Biochemist: The target is a DUF1801 domain-containing protein from Pseudomonadota: MAAKSIEHWLEDIRLLNEEGHSLAVALRALLQRQFQPLEEEIKYGGLLFASGPHFCGVFVYRQHVSLEFGHGAAIADALGLLEGSGKLRRHLKLRSLDDIASKQVAHYLALGLAAAQSAEGPP

The starting minibinder is: QEEEEEEEEEEEELEEYLESEEVKELIEYYKERIAESKNREEAKEIALEFLQRLFYLADTEFSIETIAEVLEEYFGEYFSYETLYYLVELARQ

Structure prediction before any mutation:
């Protein structure tokens, strides 16, 4: 299978989870506002984001959305909201649009990018 | 014995990961897609996509043998161990 377009992916997740679709749209808009440059691509069934390095991805499940940080273990998680038991990855589970604010998504996105930049080393 | 202990730890770690809420949901979704596939080639393509996503989400590199053995418990009704081993190798590339 060739890479799926973002429009096609959005259609697929709408059928899977309507609230998750709304979350994905809102997260995408937030990311586009917060980071320049921003690259987006569909891979592994999710929407991945890069600003220089790849630093997060949005994955929609039947009952929630996972905002994944590939370098999440390197985030100094003072708020303690990150979940995950992996060696490197952490995530935020989002179940409604309200969670974007209540779980400090913009804050974690900035930290996630910083963690990814540190892993890659300075230019 | 040291190698045997490491394999048991790796297998346990993979099993715990696969039982997480998000991965269980992913497995169920892909099993449904495989069950609805039109032919064996499509079923293999769907399984390959699943494995690629699993490797993207997993933090620890598991051995191909461990992955194939554990996944046979979930997908053995669709694929032999040998087929799973091949798909795991392919997904790693």
């Amino acid at each position: 299978m060739a890479a799926k377009s973002i429009e096609h992916w959005l259609e697929d997740i709408r059928l899977l989870n309507e609230e998750g679709h709304s979350l994905a749209v809102a997260l995408r808009a937030l990311l586009q506002r917060q980071f320049q440059p921003l690259e987006e691509e569909i891979k592994y069934g999710g929407l991945l984001f890069a600003s220089g390095p790849h630093f997060c991805g949005v994955f929609v499940y039947r009952q929630h959305v996972s905002l994944e940080f590939g370098h999440g273990a390197a985030i100094a998680d003072a708020l303690g909201l990150l979940e995950g038991s992996g060696k490197l990855r952490r995530h935020l589970k989002l179940r409604s649009l309200d969670d974007i604010a209540s779980k400090q998504v913009a804050h974690y996105l900035a930290l996630g990018l910083a963690a990814a930049q540190s892993a890659e080393g300075p230019p | 014995q040291e190698e045997e202990e490491e394999e048991e730890e790796e297998e346990e770690e993979l099993e715990e990961y696969l039982e997480s809420e998000e991965v269980k949901e992913l497995i169920e979704y892909y099993k449904e897609r495989i069950a609805e596939s039109k032919n064996r080639e499509e079923a293999k393509e769907i399984a390959l996509e699943f494995l690629q996503r699993l490797f993207y989400l997993a933090d620890t590199e598991f051995s191909i043998e461990t992955i194939a053995e554990v996944l046979e418990e979930y997908f053995g009704e669709y694929f032999s161990y040998e087929t799973l081993y091949y798909l795991v190798e392919l997904a790693r590339q």

Structural biologist: Every structure and outcome here is a computed prediction, with no experimental confirmation.

Biochemist: What does E22F/L57F do?

Structural biologist: Binder Glu22 rests against target Tyr61, near the like-charged Glu68, while binder Leu57 touches target Phe59 and Glu68. Predicted affinity falls. The model cannot place this mutant reliably, and neither mutation can be blamed alone.

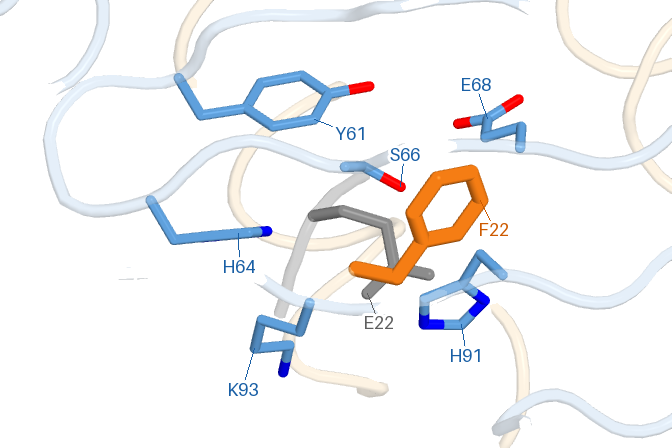
E22F, with the old side chain gray, the new one orange, and target residues including Tyr61 and Glu68 blue. Here and below, any dashes link polar atoms that lie close in one sampled model; the text follows the consensus of the predictions, so the two can differ.

Biochemist: And R53Y/A58Q?

Structural biologist: Binder Arg53 lies against target Tyr44 and Phe59 and hydrogen-bonds to the Tyr44 backbone; binder Ala58 grazes target Arg89. By the model, this mutant is less likely to bind. Its placement is uncertain, though losing arginine's hydrogen bond may contribute.

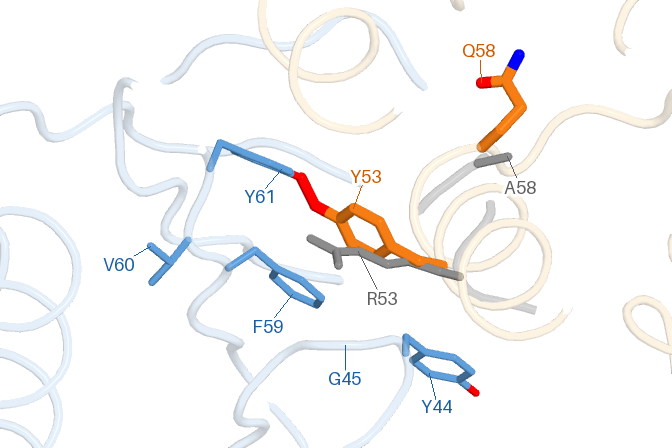
R53Y/A58Q with target Tyr44, Gly45 and Phe59.

Biochemist: What about Q52K/R53E?

Structural biologist: This replaces the same arginine, plus binder Gln52, which brushes target Tyr44. Predicted affinity falls, so the starting design remains the current lead. No dependable complex emerges, but glutamate cannot donate the hydrogen bond that arginine does.

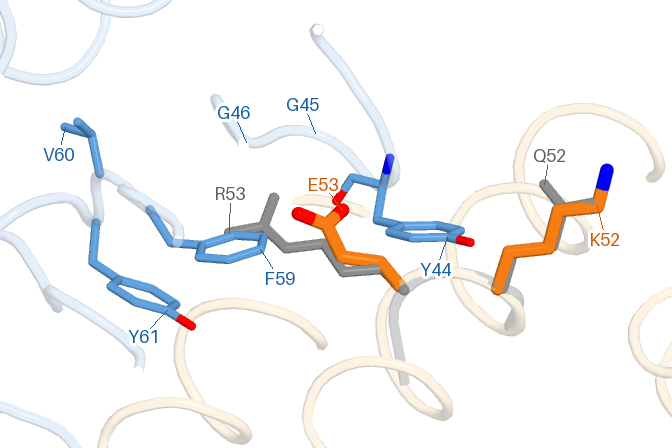
Q52K/R53E overlaid on the earlier pose, with target Tyr44 and Phe59.

Biochemist: How does E25A/Y29L fare?

Structural biologist: On the binder's second helix, Glu25 skims target Gln63 and His64, and Tyr29 skims target Arg62. Predicted affinity rises, making this the current lead. Both new side chains meet target Tyr61, and the leucine also reaches target Leu16. Nonpolar packing plausibly outweighs two costs: binder Asp59 loses its salt bridge to target Arg89, and binder Arg33 approaches the like-charged target Lys4.

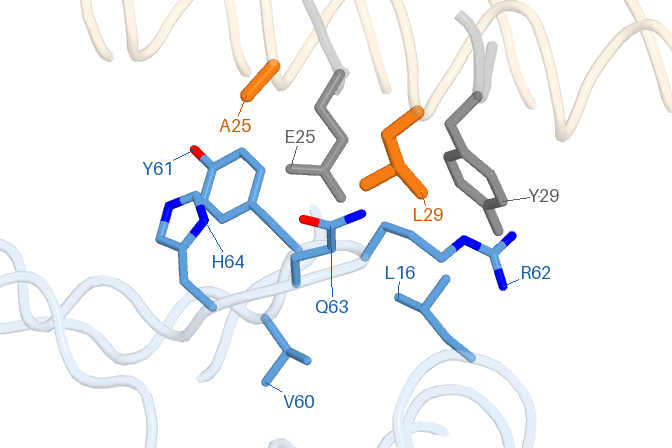
E25A/Y29L with target Leu16, Tyr61 and Arg62.

Biochemist: What happens with L26A?

Structural biologist: Binder Leu26 also leans on target Tyr61. The mutant is more likely to bind, by the model, and is carried forward. Alanine hardly reaches the ring, but binder Glu22 gains a hydrogen bond to target His64. Perhaps less bulk lets the helix settle differently.

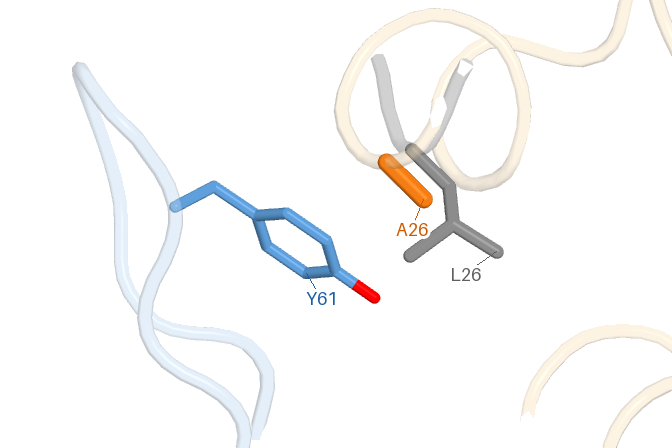
L26A with target Tyr61.

Biochemist: And L14F/Y56Q?

Structural biologist: Binder Leu14 has no lasting target contact. Binder Tyr56, on the third helix, nestles among target Tyr44, Leu48, Phe59 and Arg89, its backbone hydrogen-bonding to that arginine. Predicted affinity falls sharply. No reliable arrangement emerges, and the lost ring is the likelier cause.

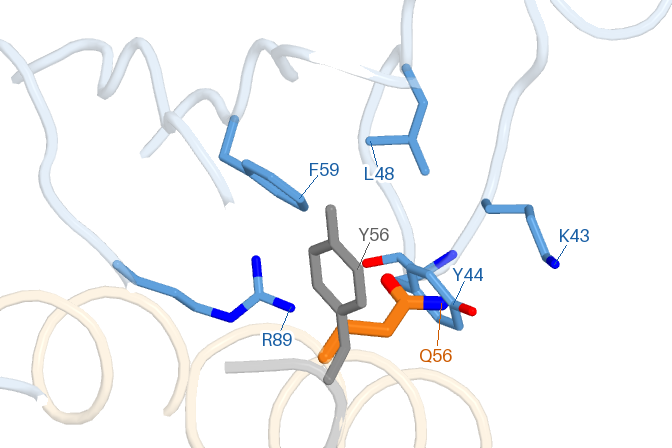
Y56Q overlaid on the earlier pose, with target Tyr44, Leu48 and Phe59.

Biochemist: What does E21D change?

Structural biologist: Binder Glu21 forms a salt bridge with target Lys93 and sits near target Glu83. Predicted affinity is about level, and the current lead stays. The shorter aspartate scarcely reaches the lysine, so lost attraction and relieved repulsion may cancel.

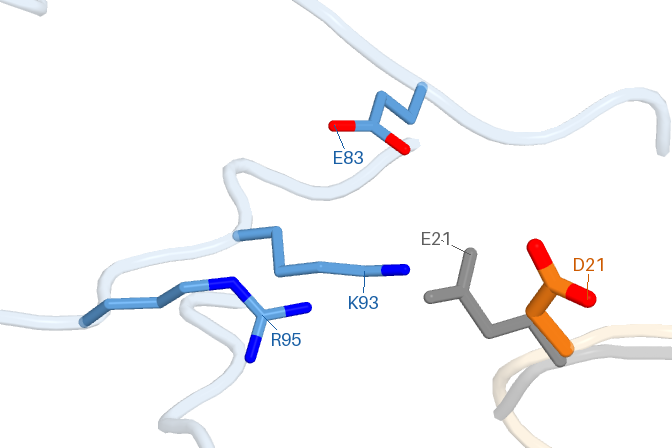
E21D with target Glu83, Lys93 and Arg95.

Biochemist: How about I46L/Y56Q?

Structural biologist: Binder Ile46 makes no consistent target contact, whereas Tyr56 occupies that largely hydrophobic patch. The model finds this mutant far less likely to bind. It gives no trustworthy complex, again casting suspicion on Y56Q.

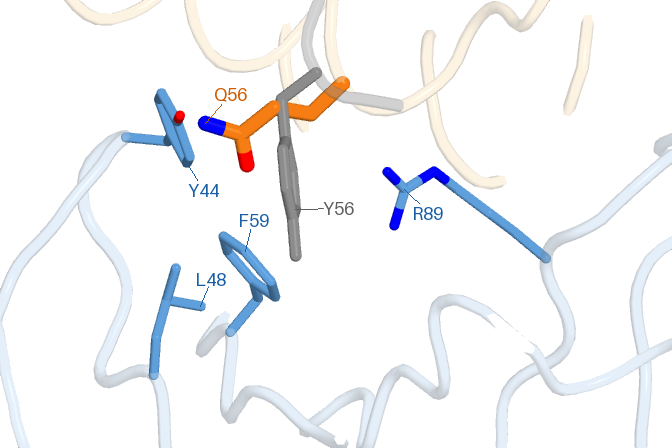
Y56Q superposed on the earlier pose, with target Tyr44, Phe59 and Arg89.

Biochemist: And Y56Q alone?

Structural biologist: Only the ring lying against target Tyr44, Leu48 and Phe59 is replaced. Predicted affinity falls steeply, so this mutation suffices. The binding geometry is unresolved, but flexible, polar glutamine probably cannot replace a broad aromatic surface.

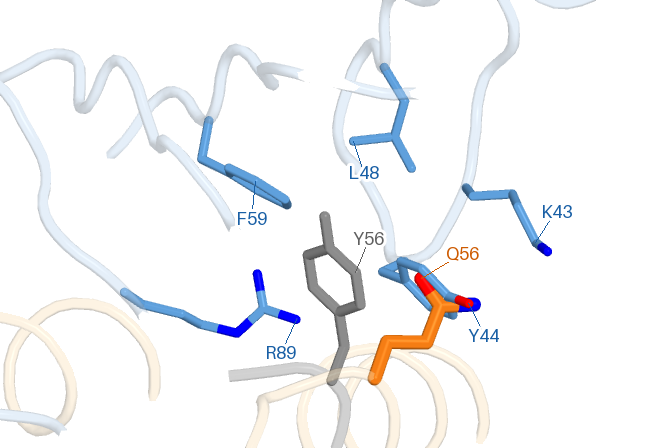
Y56Q laid onto the earlier pose, with target Tyr44, Leu48 and Phe59.

Biochemist: What about Y56Q/R92K?

Structural biologist: Alongside the tyrosine, this changes binder Arg92, on the fifth helix, with no regular target partner. Binding is much less likely, by the model. The binder has no settled position, and the conservative second mutation offers no evident rescue.

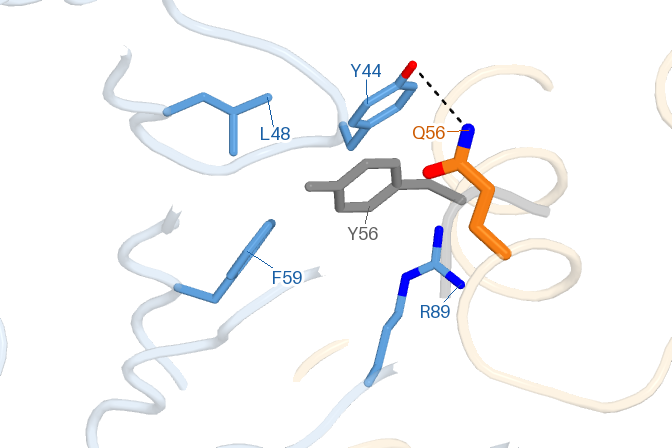
Y56Q with target Tyr44, Leu48, Phe59 and Arg89.

Biochemist: And Y56Q/Y86E?

Structural biologist: Two binder tyrosines change, though only Tyr56 steadily touches the target. There is a large fall in predicted affinity. The complex is uncertain, and Y56Q is enough to account for the result.

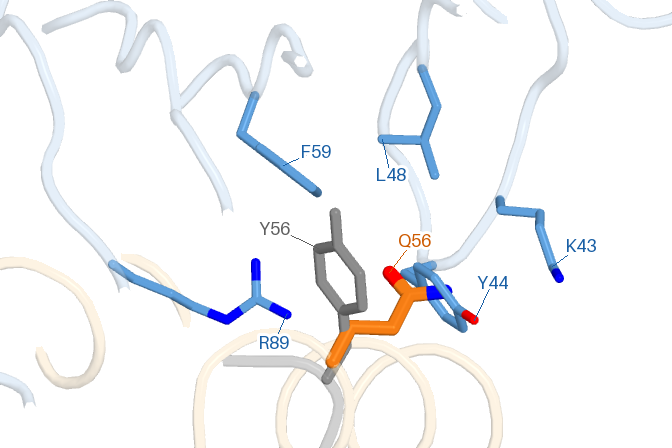
Y56Q overlaid on the earlier pose, with target Lys43, Tyr44 and Phe59.

Biochemist: What does Y56Q/L57M give?

Structural biologist: Binder Leu57, next to the tyrosine, now rests on target Glu68. Predicted affinity again falls a long way. No convincing placement appears, so a flexible neighbour apparently cannot stand in for the ring.

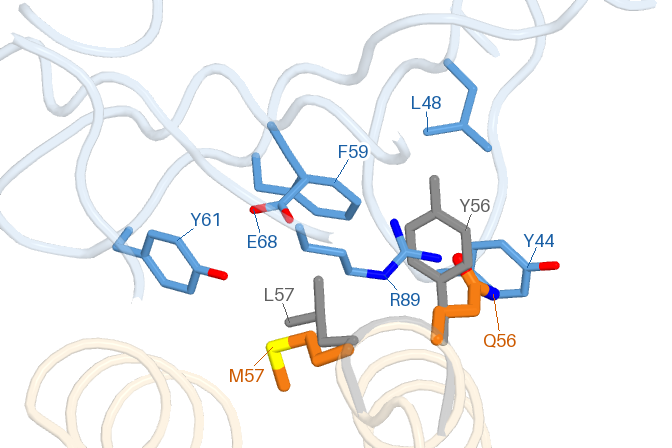
Y56Q/L57M overlaid on the earlier pose, with target Tyr44, Phe59 and Glu68.

Biochemist: How does E49F do?

Structural biologist: Binder Glu49 sits against Tyr44 and Gly45 in a target loop. By the model, the mutant is far less likely to bind. Phenylalanine may be too bulky or too nonpolar there, but without a dependable structure that is conjecture.

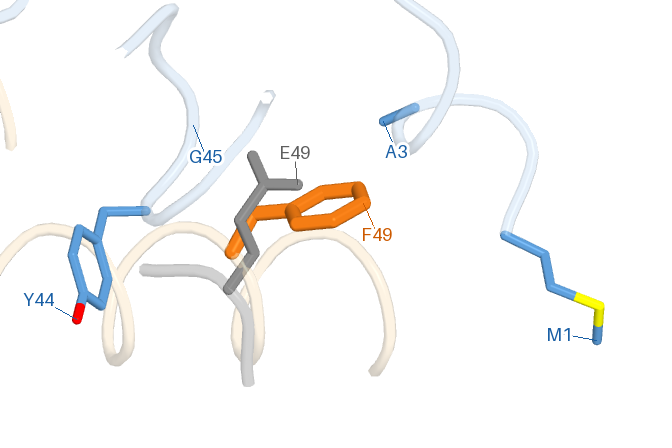
E49F with target Met1, Tyr44 and Gly45.

Biochemist: And Q52A/L57M?

Structural biologist: Binder Gln52 and Leu57 contact target Tyr44 and Glu68, respectively. Predicted affinity is essentially unchanged, and neither mutation is kept. Both new residues make only glancing contacts. Binder Arg53 trades its hydrogen bonds to the target's Tyr44 and Gly45 backbone for a salt bridge with target Glu68, which may compensate.

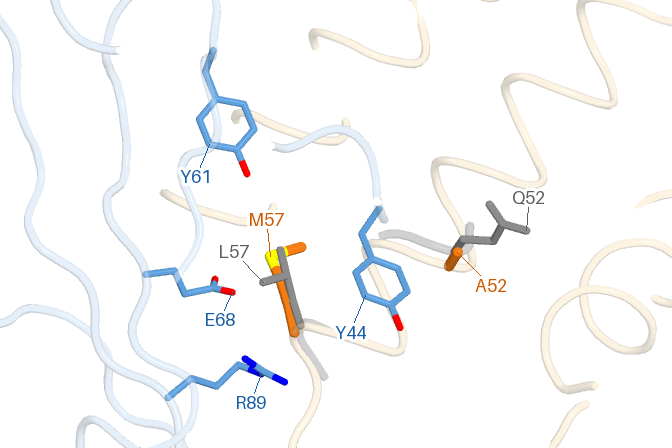
Q52A/L57M with target Tyr44, Tyr61, Glu68 and Arg89.

Biochemist: What about E72A/Y85L?

Structural biologist: Neither binder Glu72 nor Tyr85 holds a contact with the target. The model rates binding about equally likely, so the current lead stands. The replacements also stay off the interface, which probably explains it.

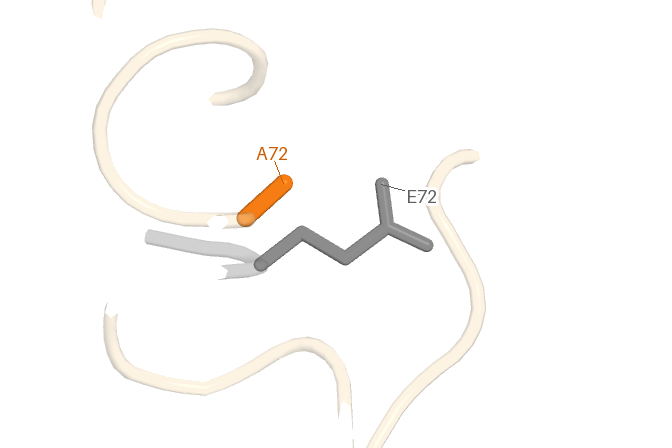
E72A, with no target residue near enough to draw.

Biochemist: What happens with E22D/V88A?

Structural biologist: Binder Glu22 hydrogen-bonds to His64, Ser66 and His91 on the target's strands; binder Val88 has no stable partner on the target. Predicted affinity rises, and this becomes the current lead. Aspartate keeps the bonds to target His64 and Ser66 and meets Tyr61, despite lying near the acidic Glu68. Binder Glu21 gains a salt bridge to target Arg95, and binder Tyr56 and Asp59 add hydrogen bonds to target Arg89. The shorter acid may seat the binder better, though both mutations arrive together.

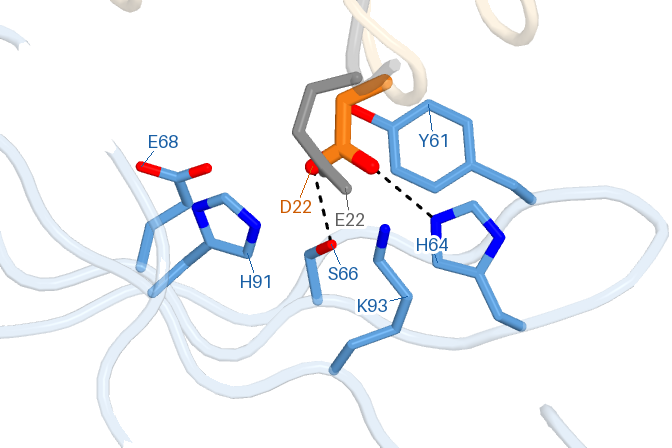
E22D with target Tyr61, His64, Ser66 and His91.

Biochemist: And D22E?

Structural biologist: This lengthens binder Asp22, which touches target Tyr61, His64 and Ser66, while retaining V88A. Predicted affinity falls, so aspartate stays. Glutamate bonds to target Ser66 and His91 but misses His64, and the added bonds to target Arg89 vanish. This isolates position 22 and suggests that its length affects the fit across the interface.

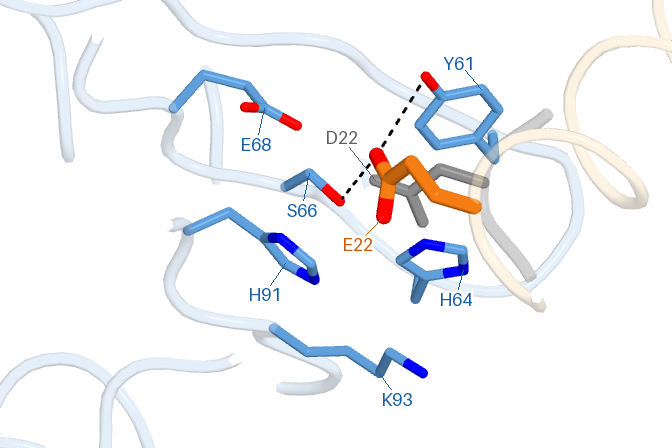
D22E with target His64, Ser66, Glu68 and His91.

Biochemist: What about L48A/Y56Q?

Structural biologist: The binder's own Leu48 has no persistent target contact, while its Tyr56 covers the hydrophobic patch and bonds to target Arg89. This mutant is far less likely to bind, by the model. Glutamine still touches target Tyr44 and Arg89 but loses target Leu48 and Phe59, and binder Arg53 loses its bonds to the target backbone. The ring seems to support neighbouring contacts too.

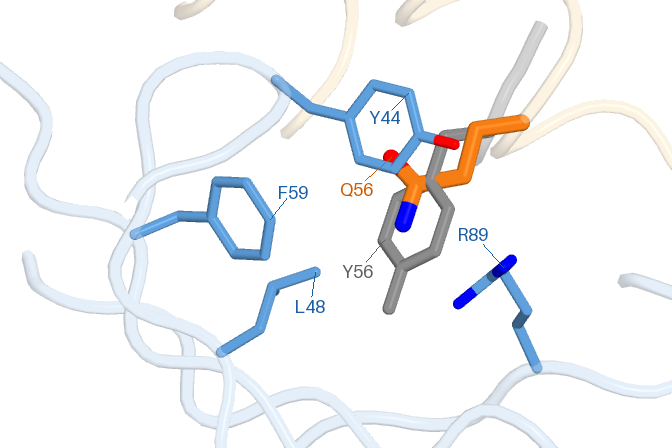
Y56Q with target Tyr44, Leu48, Phe59 and Arg89.

Biochemist: Which design comes out best?

Structural biologist: The one carrying E22D/E25A/L26A/Y29L/V88A, with a predicted affinity far above the starting design's: QEEEEEEEEEEEELEEYLESEDVKAAIELYKERIAESKNREEAKEIALEFLQRLFYLADTEFSIETIAEVLEEYFGEYFSYETLYYLAELARQ

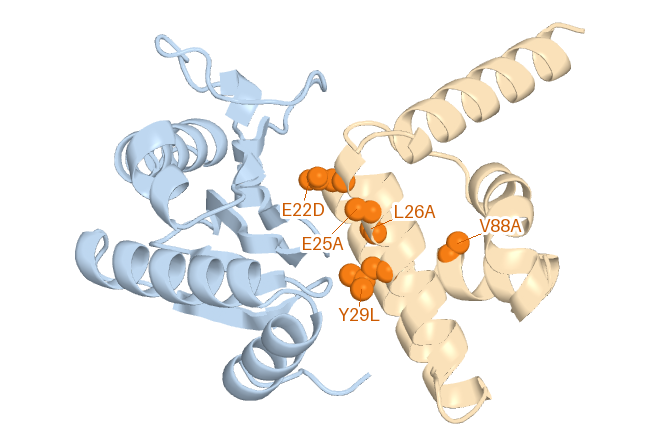
The final complex, target pale blue and binder pale orange, with the changed side chains as orange spheres.

Biochemist: So what does this target want from a binder?

Structural biologist: The predictions favor tyrosine at binder position 56, against target Tyr44, Leu48, Phe59 and Arg89. Around it, binder Arg53 bonds to the backbone of target Tyr44 and Gly45, and binder Asp59, never varied here, to the target loop from Lys87 to Arg89.

On the binder's second helix, they favor aspartate at 22 for target His64 and Ser66, a small residue at 26, and Ala25 together with Leu29 for target Tyr61 and Leu16. Binder Glu21 pairs with target Lys93 and Arg95, and binder Glu32 with target Arg62.

They disfavor glutamine at binder position 56, phenylalanine at 49 and the longer acid at 22. Replacing binder Arg53, or putting phenylalanine at 22 and 57, also looks unfavorable, though that evidence comes only from paired mutations.